# A nanobody against Salinigranum thioredoxin

The surface covered by this nanobody surrounded the active site of thiol reductase thioredoxin from Salinigranum. It consisted mostly of loops, presenting a tryptophan, several aliphatic and charged side chains, and a stretch of accessible backbone.

Target sequence: MSVRLKDFYADWCGPCKQQDAILEDIVAEWGDDLELEKVDVDEKQDVANEYQVRSLPTLVVENEEGVVDRFVGVTQREDIEAALSEASA

Starting nanobody: QVKLEESGGGLVQAGRSLRLSCAASEHFSSFLAVGWFRQAPGKERESVAVISTRSGFLSYADSVKGRFTISRDNAKKTLYLQMNSLKPEDTAVYYCAAIDSGGELKRSWGQGTQVTVSS

Here is the predicted structure of the unmutated complex.
Amino acid sequence: MSVRLKDFYADWCGPCKQQDAILEDIVAEWGDDLELEKVDVDEKQDVANEYQVRSLPTLVVENEEGVVDRFVGVTQREDIEAALSEASA
Amino acid sequence: QVKLEESGGGLVQAGRSLRLSCAASEHFSSFLAVGWFRQAPGKERESVAVISTRSGFLSYADSVKGRFTISRDNAKKTLYLQMNSLKPEDTAVYYCAAIDSGGELKRSWGQGTQVTVSS
């Protein structure tokens, strides 16, 4: 099952930079099994509103069936990977 | 050249609250975002709380999430930081900032206000 990770961010968001570093490692390891979609909330407010995002960074894990999990604030690799494994099953 | 003037800092006991204010010389719509940063002795300045001027999207440092609340009064051109459940590690100089998207133009800063949290 294909897995998508939406990363809601903004250029003015300091903690988003910390989240980016964590995501780089995950994307490198998961390769083609993971689609990372970065959503700049200043450019794509409609998408952020659709997912009811208010605070940054926010991660949304989803698969073909829908949203599997959601994280607000800087989220560590272990928690993200657990959600990705759940969504890929 | 926006002028930013912080106030409300001081010495406070751990577990107590403090409210910071920042008066701006321009309406916040002139900027992408406005926020609070802090710098503890021997450390780099870090983002504490930032709010988008257009959409209201928020960003909080993980260490203050749930304890601090950013808010603003656009008519008064004033930015606030409500700091609850203060801890000694919150001790820092707190700076108000206005963040502009214009090229590589950087943040405009106030002079800072000292917050000291004693155990």

Every structure, and every verdict on binding, was computed rather than measured. Numbering is sequential along each chain, not by an antibody scheme.

Initially, binder A33 in CDR1, V50, S52, F57 and S59 in CDR2, and I99 in CDR3 gathered around target W12. Binder L58 formed backbone-to-backbone hydrogen bonds with target R54 and L56.

## Round 1: A33P and S55V

With A33P and S55V installed, the nanobody was predicted to be a far inferior binder, and the starting design stayed. Binder A33 had rested against target W12, while binder S55 had grazed target Q45. The variant could not be placed reliably. Proline may have distorted CDR1, but neither substitution was tested alone.

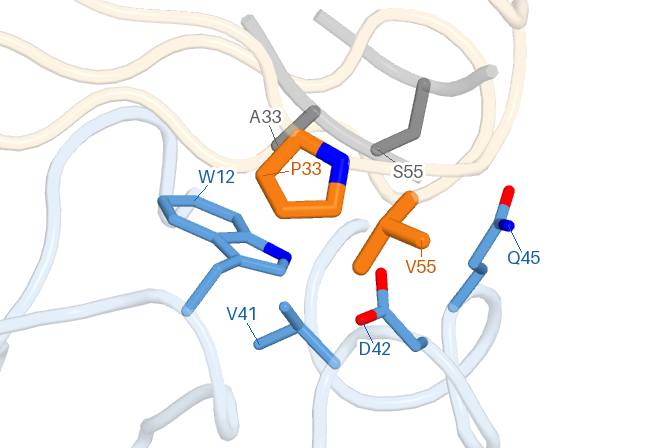
A33P and S55V are overlaid on the earlier pose near target W12, V41, D42 and Q45, with old side chains gray, new ones orange and target residues blue. Throughout, dashed lines are the polar contacts of just the one model drawn; the description keeps to bonds found in a majority of the models.

## Round 2: F57I and K106S

With F57I and K106S in place, predicted binding improved, and the variant became the current lead. Isoleucine kept target V41 and R54, exchanging W12, A48 and V53 for S55 and L56, while binder L32 gained target D42. A compact branched chain may have fitted better, although K106S, without steady contact before or after, could have helped indirectly.

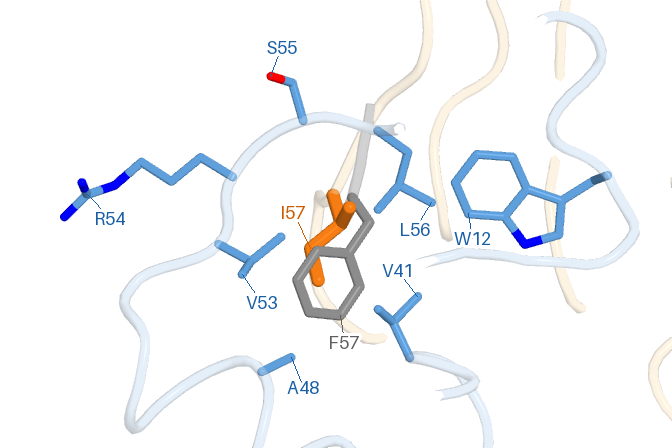
F57I is shown among target W12, V41, R54, S55 and L56.

## Round 3: E104P

For the E104P variant, modelled binding deteriorated, and the substitution was dropped. Neither residue at this CDR3 position touched the target steadily, but binder I99 lost target W12, suggesting that proline reshaped the loop.

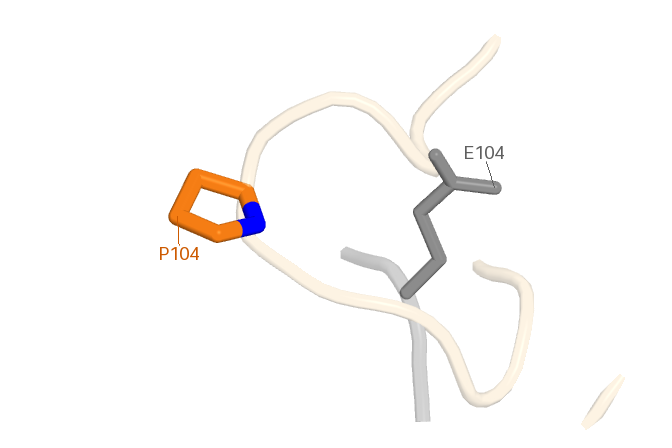
E104P is shown with the old binder superimposed on the new pose.

## Round 4: L32I

The computed result for L32I was essentially unaltered binding, and leucine stayed. Both isomers met target W12 from CDR1, but only leucine reached target D42, a contact that apparently mattered little.

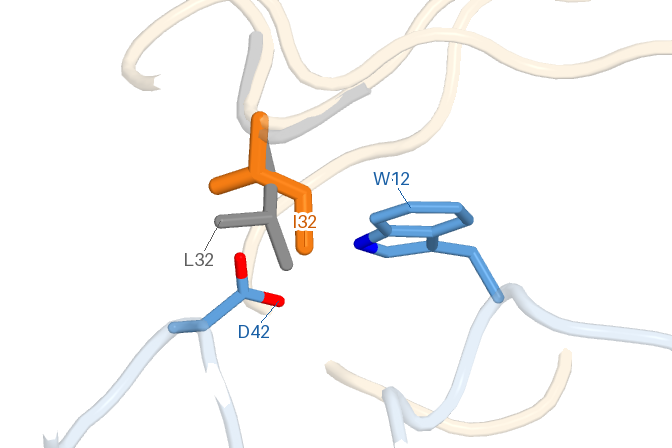
L32I is shown beside target W12 and D42.

## Round 5: L32G and S59F

All told, the L32G and S59F variant was predicted to bind far more weakly and was discarded. Binder L32 had contacted target W12 and D42, and binder S59 target C13. No dependable complex emerged, leaving lost packing at glycine and crowding by phenylalanine both plausible.

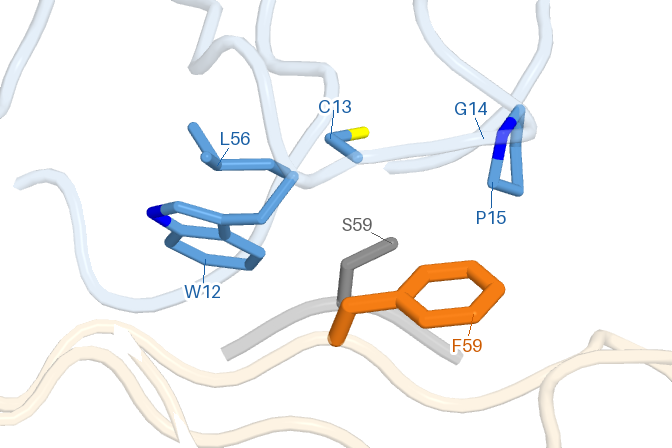
S59F is shown near target W12, C13, P15 and L56.

## Round 6: I57V and L58G

Introducing I57V and L58G lowered the predicted affinity, so neither was kept. Valine retained isoleucine's partners, and glycine preserved the backbone hydrogen bonds but lost target S55. Binder L32 also lost target D42. New hydrogen bonds from binder S52 and S55 to D42 apparently could not offset the reduced packing.

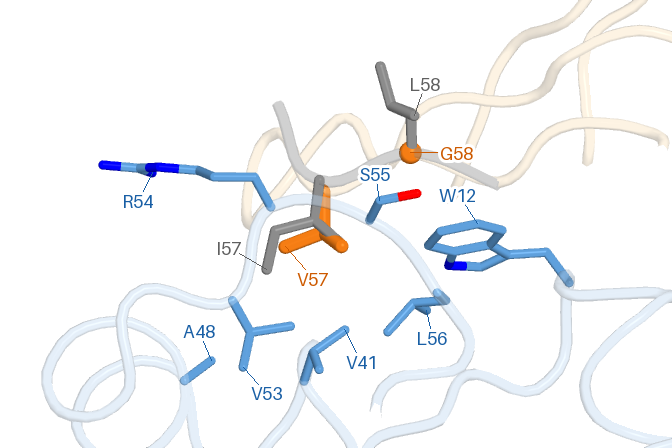
I57V and L58G are shown against target V41, R54, S55 and L56.

## Round 7: S52N

With S52N installed, the nanobody was a superior binder in the model and became the current lead. Asparagine stayed against target W12 and added a hydrogen bond to target D42, although binder I57 lost target S55. The longer amide side chain probably reached the carboxylate more readily than serine had.

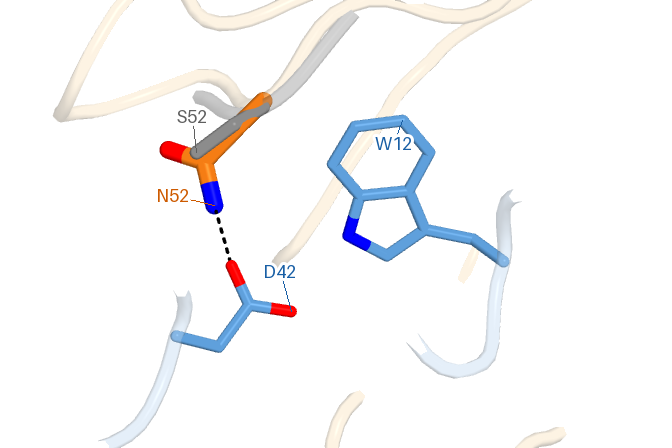
S52N is shown with target W12 and D42.

## Round 8: I57V and L105Q

With I57V and L105Q in place, the target was predicted to be engaged less well than by the current lead, which stood. Valine lost target V41, and glutamine in CDR3 lost leucine's contact with target D11. Either loss could have been responsible.

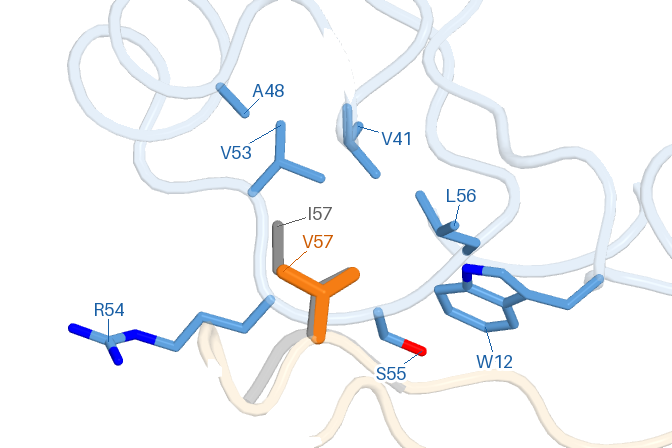
I57V is shown near target V41, R54 and L56.

## Round 9: E104P and R107Y

For the E104P and R107Y variant, computed binding deteriorated sharply, and the pair was rejected. Binder E104 had lacked steady contact and R107 had only brushed target W12, so their contacts did not explain why no reliable placement was found. E104P had already been unfavorable alone.

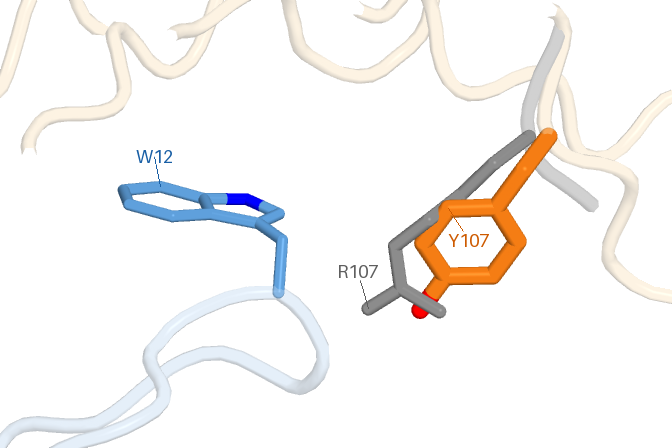
R107Y is overlaid on the earlier pose beside target W12.

## Round 10: G56D and I99P

The calculation for G56D and I99P gave weaker binding, leaving the current lead unchanged. Binder position 56 remained marginal to target R54, but proline largely withdrew from target W12, and binder L105 lost target D11. A disturbed CDR3 was plausible, as was a cost of replacing flexible glycine.

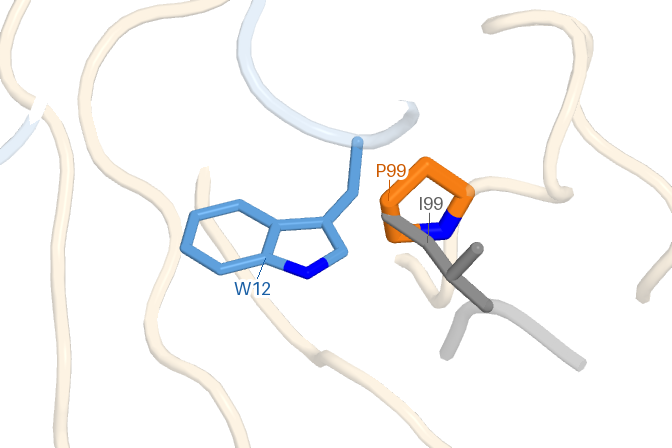
I99P is shown near target W12, with the old binder superimposed on the new pose.

## Round 11: L58F and R107Y

Overall, the L58F and R107Y variant was predicted to bind more strongly and became the current lead. Phenylalanine preserved the backbone hydrogen bonds and the contact with target S55, and added packing against target R54. Tyrosine, like arginine, only skimmed target W12.

Binder N52 lost target W12, and framework K65 lost its hydrogen bond to the backbone of target V72. An aromatic ring against arginine may have outweighed these losses, though the two substitutions were not separated.

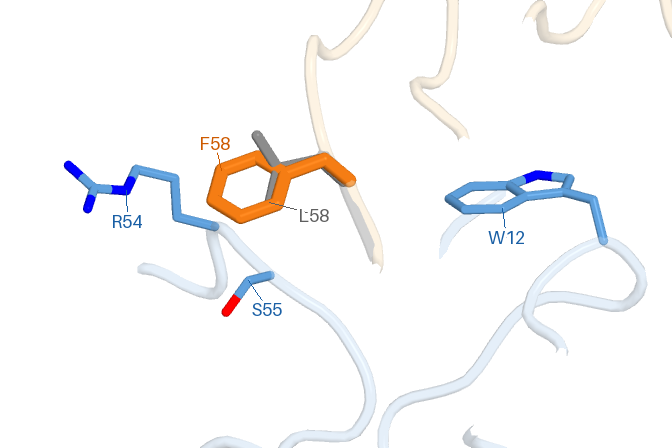
L58F is shown with target W12, R54 and S55.

## Round 12: I57Q

Introducing I57Q greatly lowered the expected affinity, and isoleucine was retained. It had nestled against target V41, R54 and L56, whereas the variant had no convincing docked arrangement. A polar amide was probably ill suited to this largely nonpolar patch.

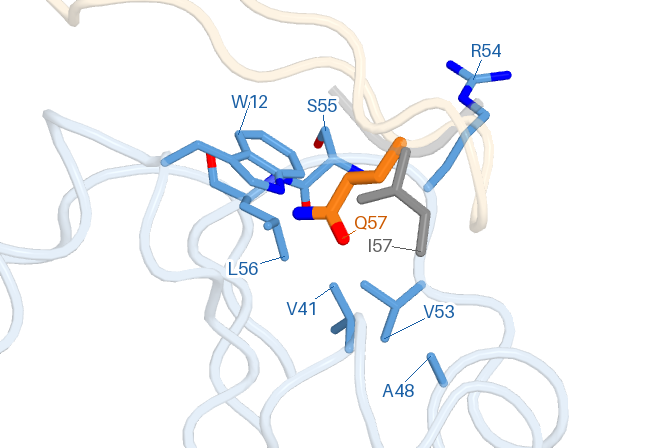
I57Q is overlaid on the earlier pose near target V41, R54 and L56.

## Round 13: L32A and F58L

With L32A and F58L installed, the nanobody was modelled as a much poorer binder and was set aside. Alanine lost target W12 and D42, while leucine kept the backbone bonds but stopped packing against target R54. Binder N52 and K65 regained their earlier contacts, apparently without making up for the smaller side chains.

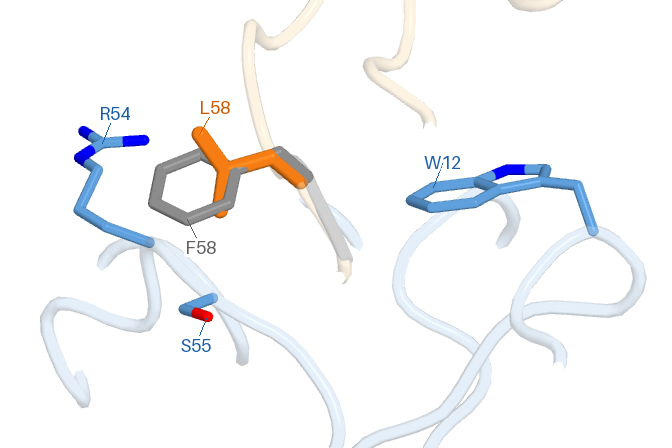
F58L is shown beside target W12, R54 and S55.

## Round 14: G56A and S59Q

With G56A and S59Q in place, computed engagement of the target worsened, and neither was adopted. Alanine, like glycine, scarcely reached target R54. Glutamine added target P15 to C13 and L56, but binder D62 lost target V74, hinting that the longer side chain displaced the neighboring framework.

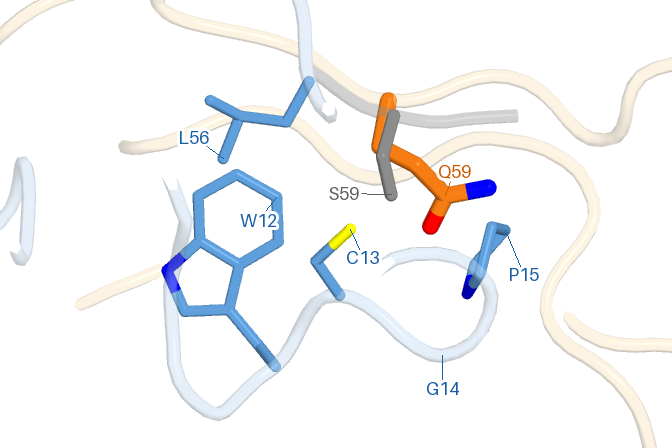
S59Q is shown among target W12, C13, P15 and L56.

## Round 15: I99P and L105I

For the I99P and L105I variant, predicted binding fell steeply, and the current lead stood. Proline met target W12 more closely than I99 had, and binder N52 and K65 recovered their contacts. However, binder I105 lost target W12 and hardly reached D11, suggesting that leucine's shape, the loop's conformation or both mattered more.

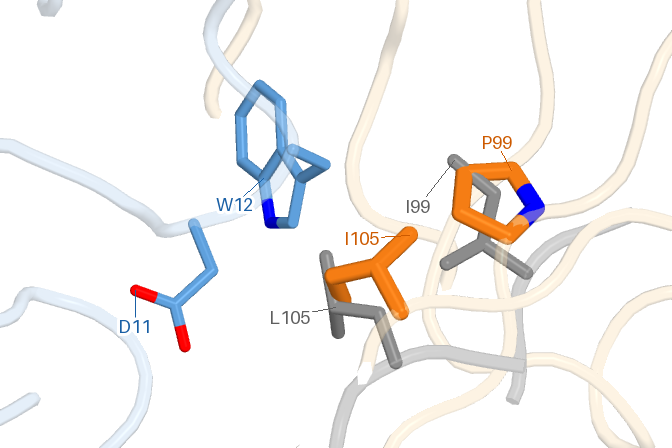
I99P and L105I are shown with target D11 and W12.

## Round 16: F58E and S59N

The computed outcome for F58E and S59N was far weaker binding, and both were dropped. Binder F58 had lain against target R54 and S55, and binder S59 against target C13 and L56. No trustworthy complex was obtained, so nothing suggested that pairing glutamate with R54 could replace aromatic packing.

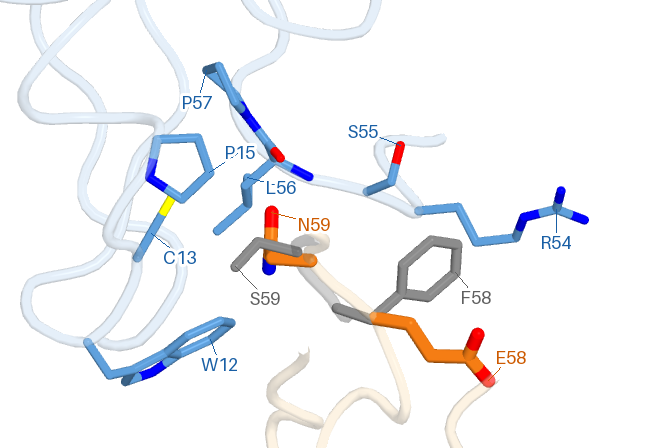
F58E and S59N are overlaid on the earlier pose near target C13, R54, S55 and L56.

## Round 17: F58P and S59N

Taken together, F58P and S59N weakened modelled binding severely and were rejected. The variant's position was uncertain. Proline lacks a backbone amide hydrogen and probably disrupted the pairing with target R54 and L56, though S59N may have contributed.

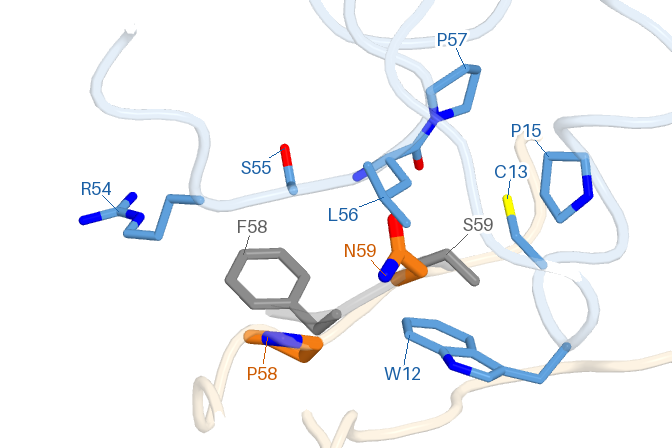
F58P and S59N are overlaid on the earlier pose beside target C13, R54, S55 and L56.

## Round 18: S59W

Introducing S59W sharply lowered the predicted affinity, so serine remained. Tryptophan kept target C13 and L56, added P15 and W12, and hydrogen-bonded to the W12 backbone. Yet binder D62 again lost target V74, suggesting that the added bulk shifted the interface unfavorably.

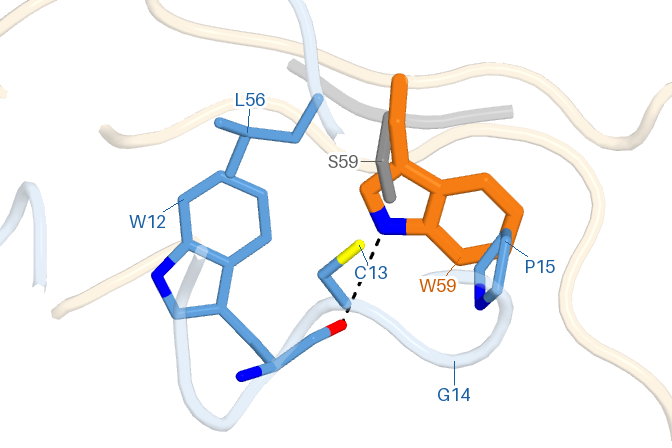
S59W is shown among target W12, C13, P15 and L56.

## The resulting design

The best design carried F57I, K106S, S52N, L58F and R107Y. Its interface was modelled with confidence, and it was predicted to bind far better than the starting nanobody.

Final sequence: QVKLEESGGGLVQAGRSLRLSCAASEHFSSFLAVGWFRQAPGKERESVAVINTRSGIFSYADSVKGRFTISRDNAKKTLYLQMNSLKPEDTAVYYCAAIDSGGELSYSWGQGTQVTVSS

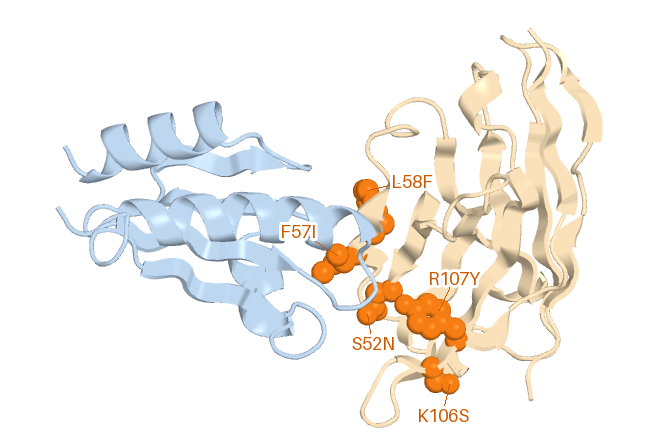
The whole final complex is shown with the target pale blue, the binder pale orange and the substituted side chains as orange spheres.

## What the target asked of a binder

The predictions favored a CDR2 whose backbone paired with target R54 and L56 through position 58, best in a design with phenylalanine there. Around it, they preferred isoleucine at 57 against target V41, asparagine at 52 bonding to target D42, and a small serine at 59 beside target C13. Nonpolar binder residues L32, A33, V50 and L105 enclosed target W12, with isoleucine tolerated at 32.

They disfavored glutamine at binder position 57, bulk at 59 and proline at 104. Variants with other loop prolines, or with smaller side chains at 32, 57 or 58 than the final ones, also fared poorly, although that evidence came from paired substitutions. Additional contacts alone did not ensure better predicted binding.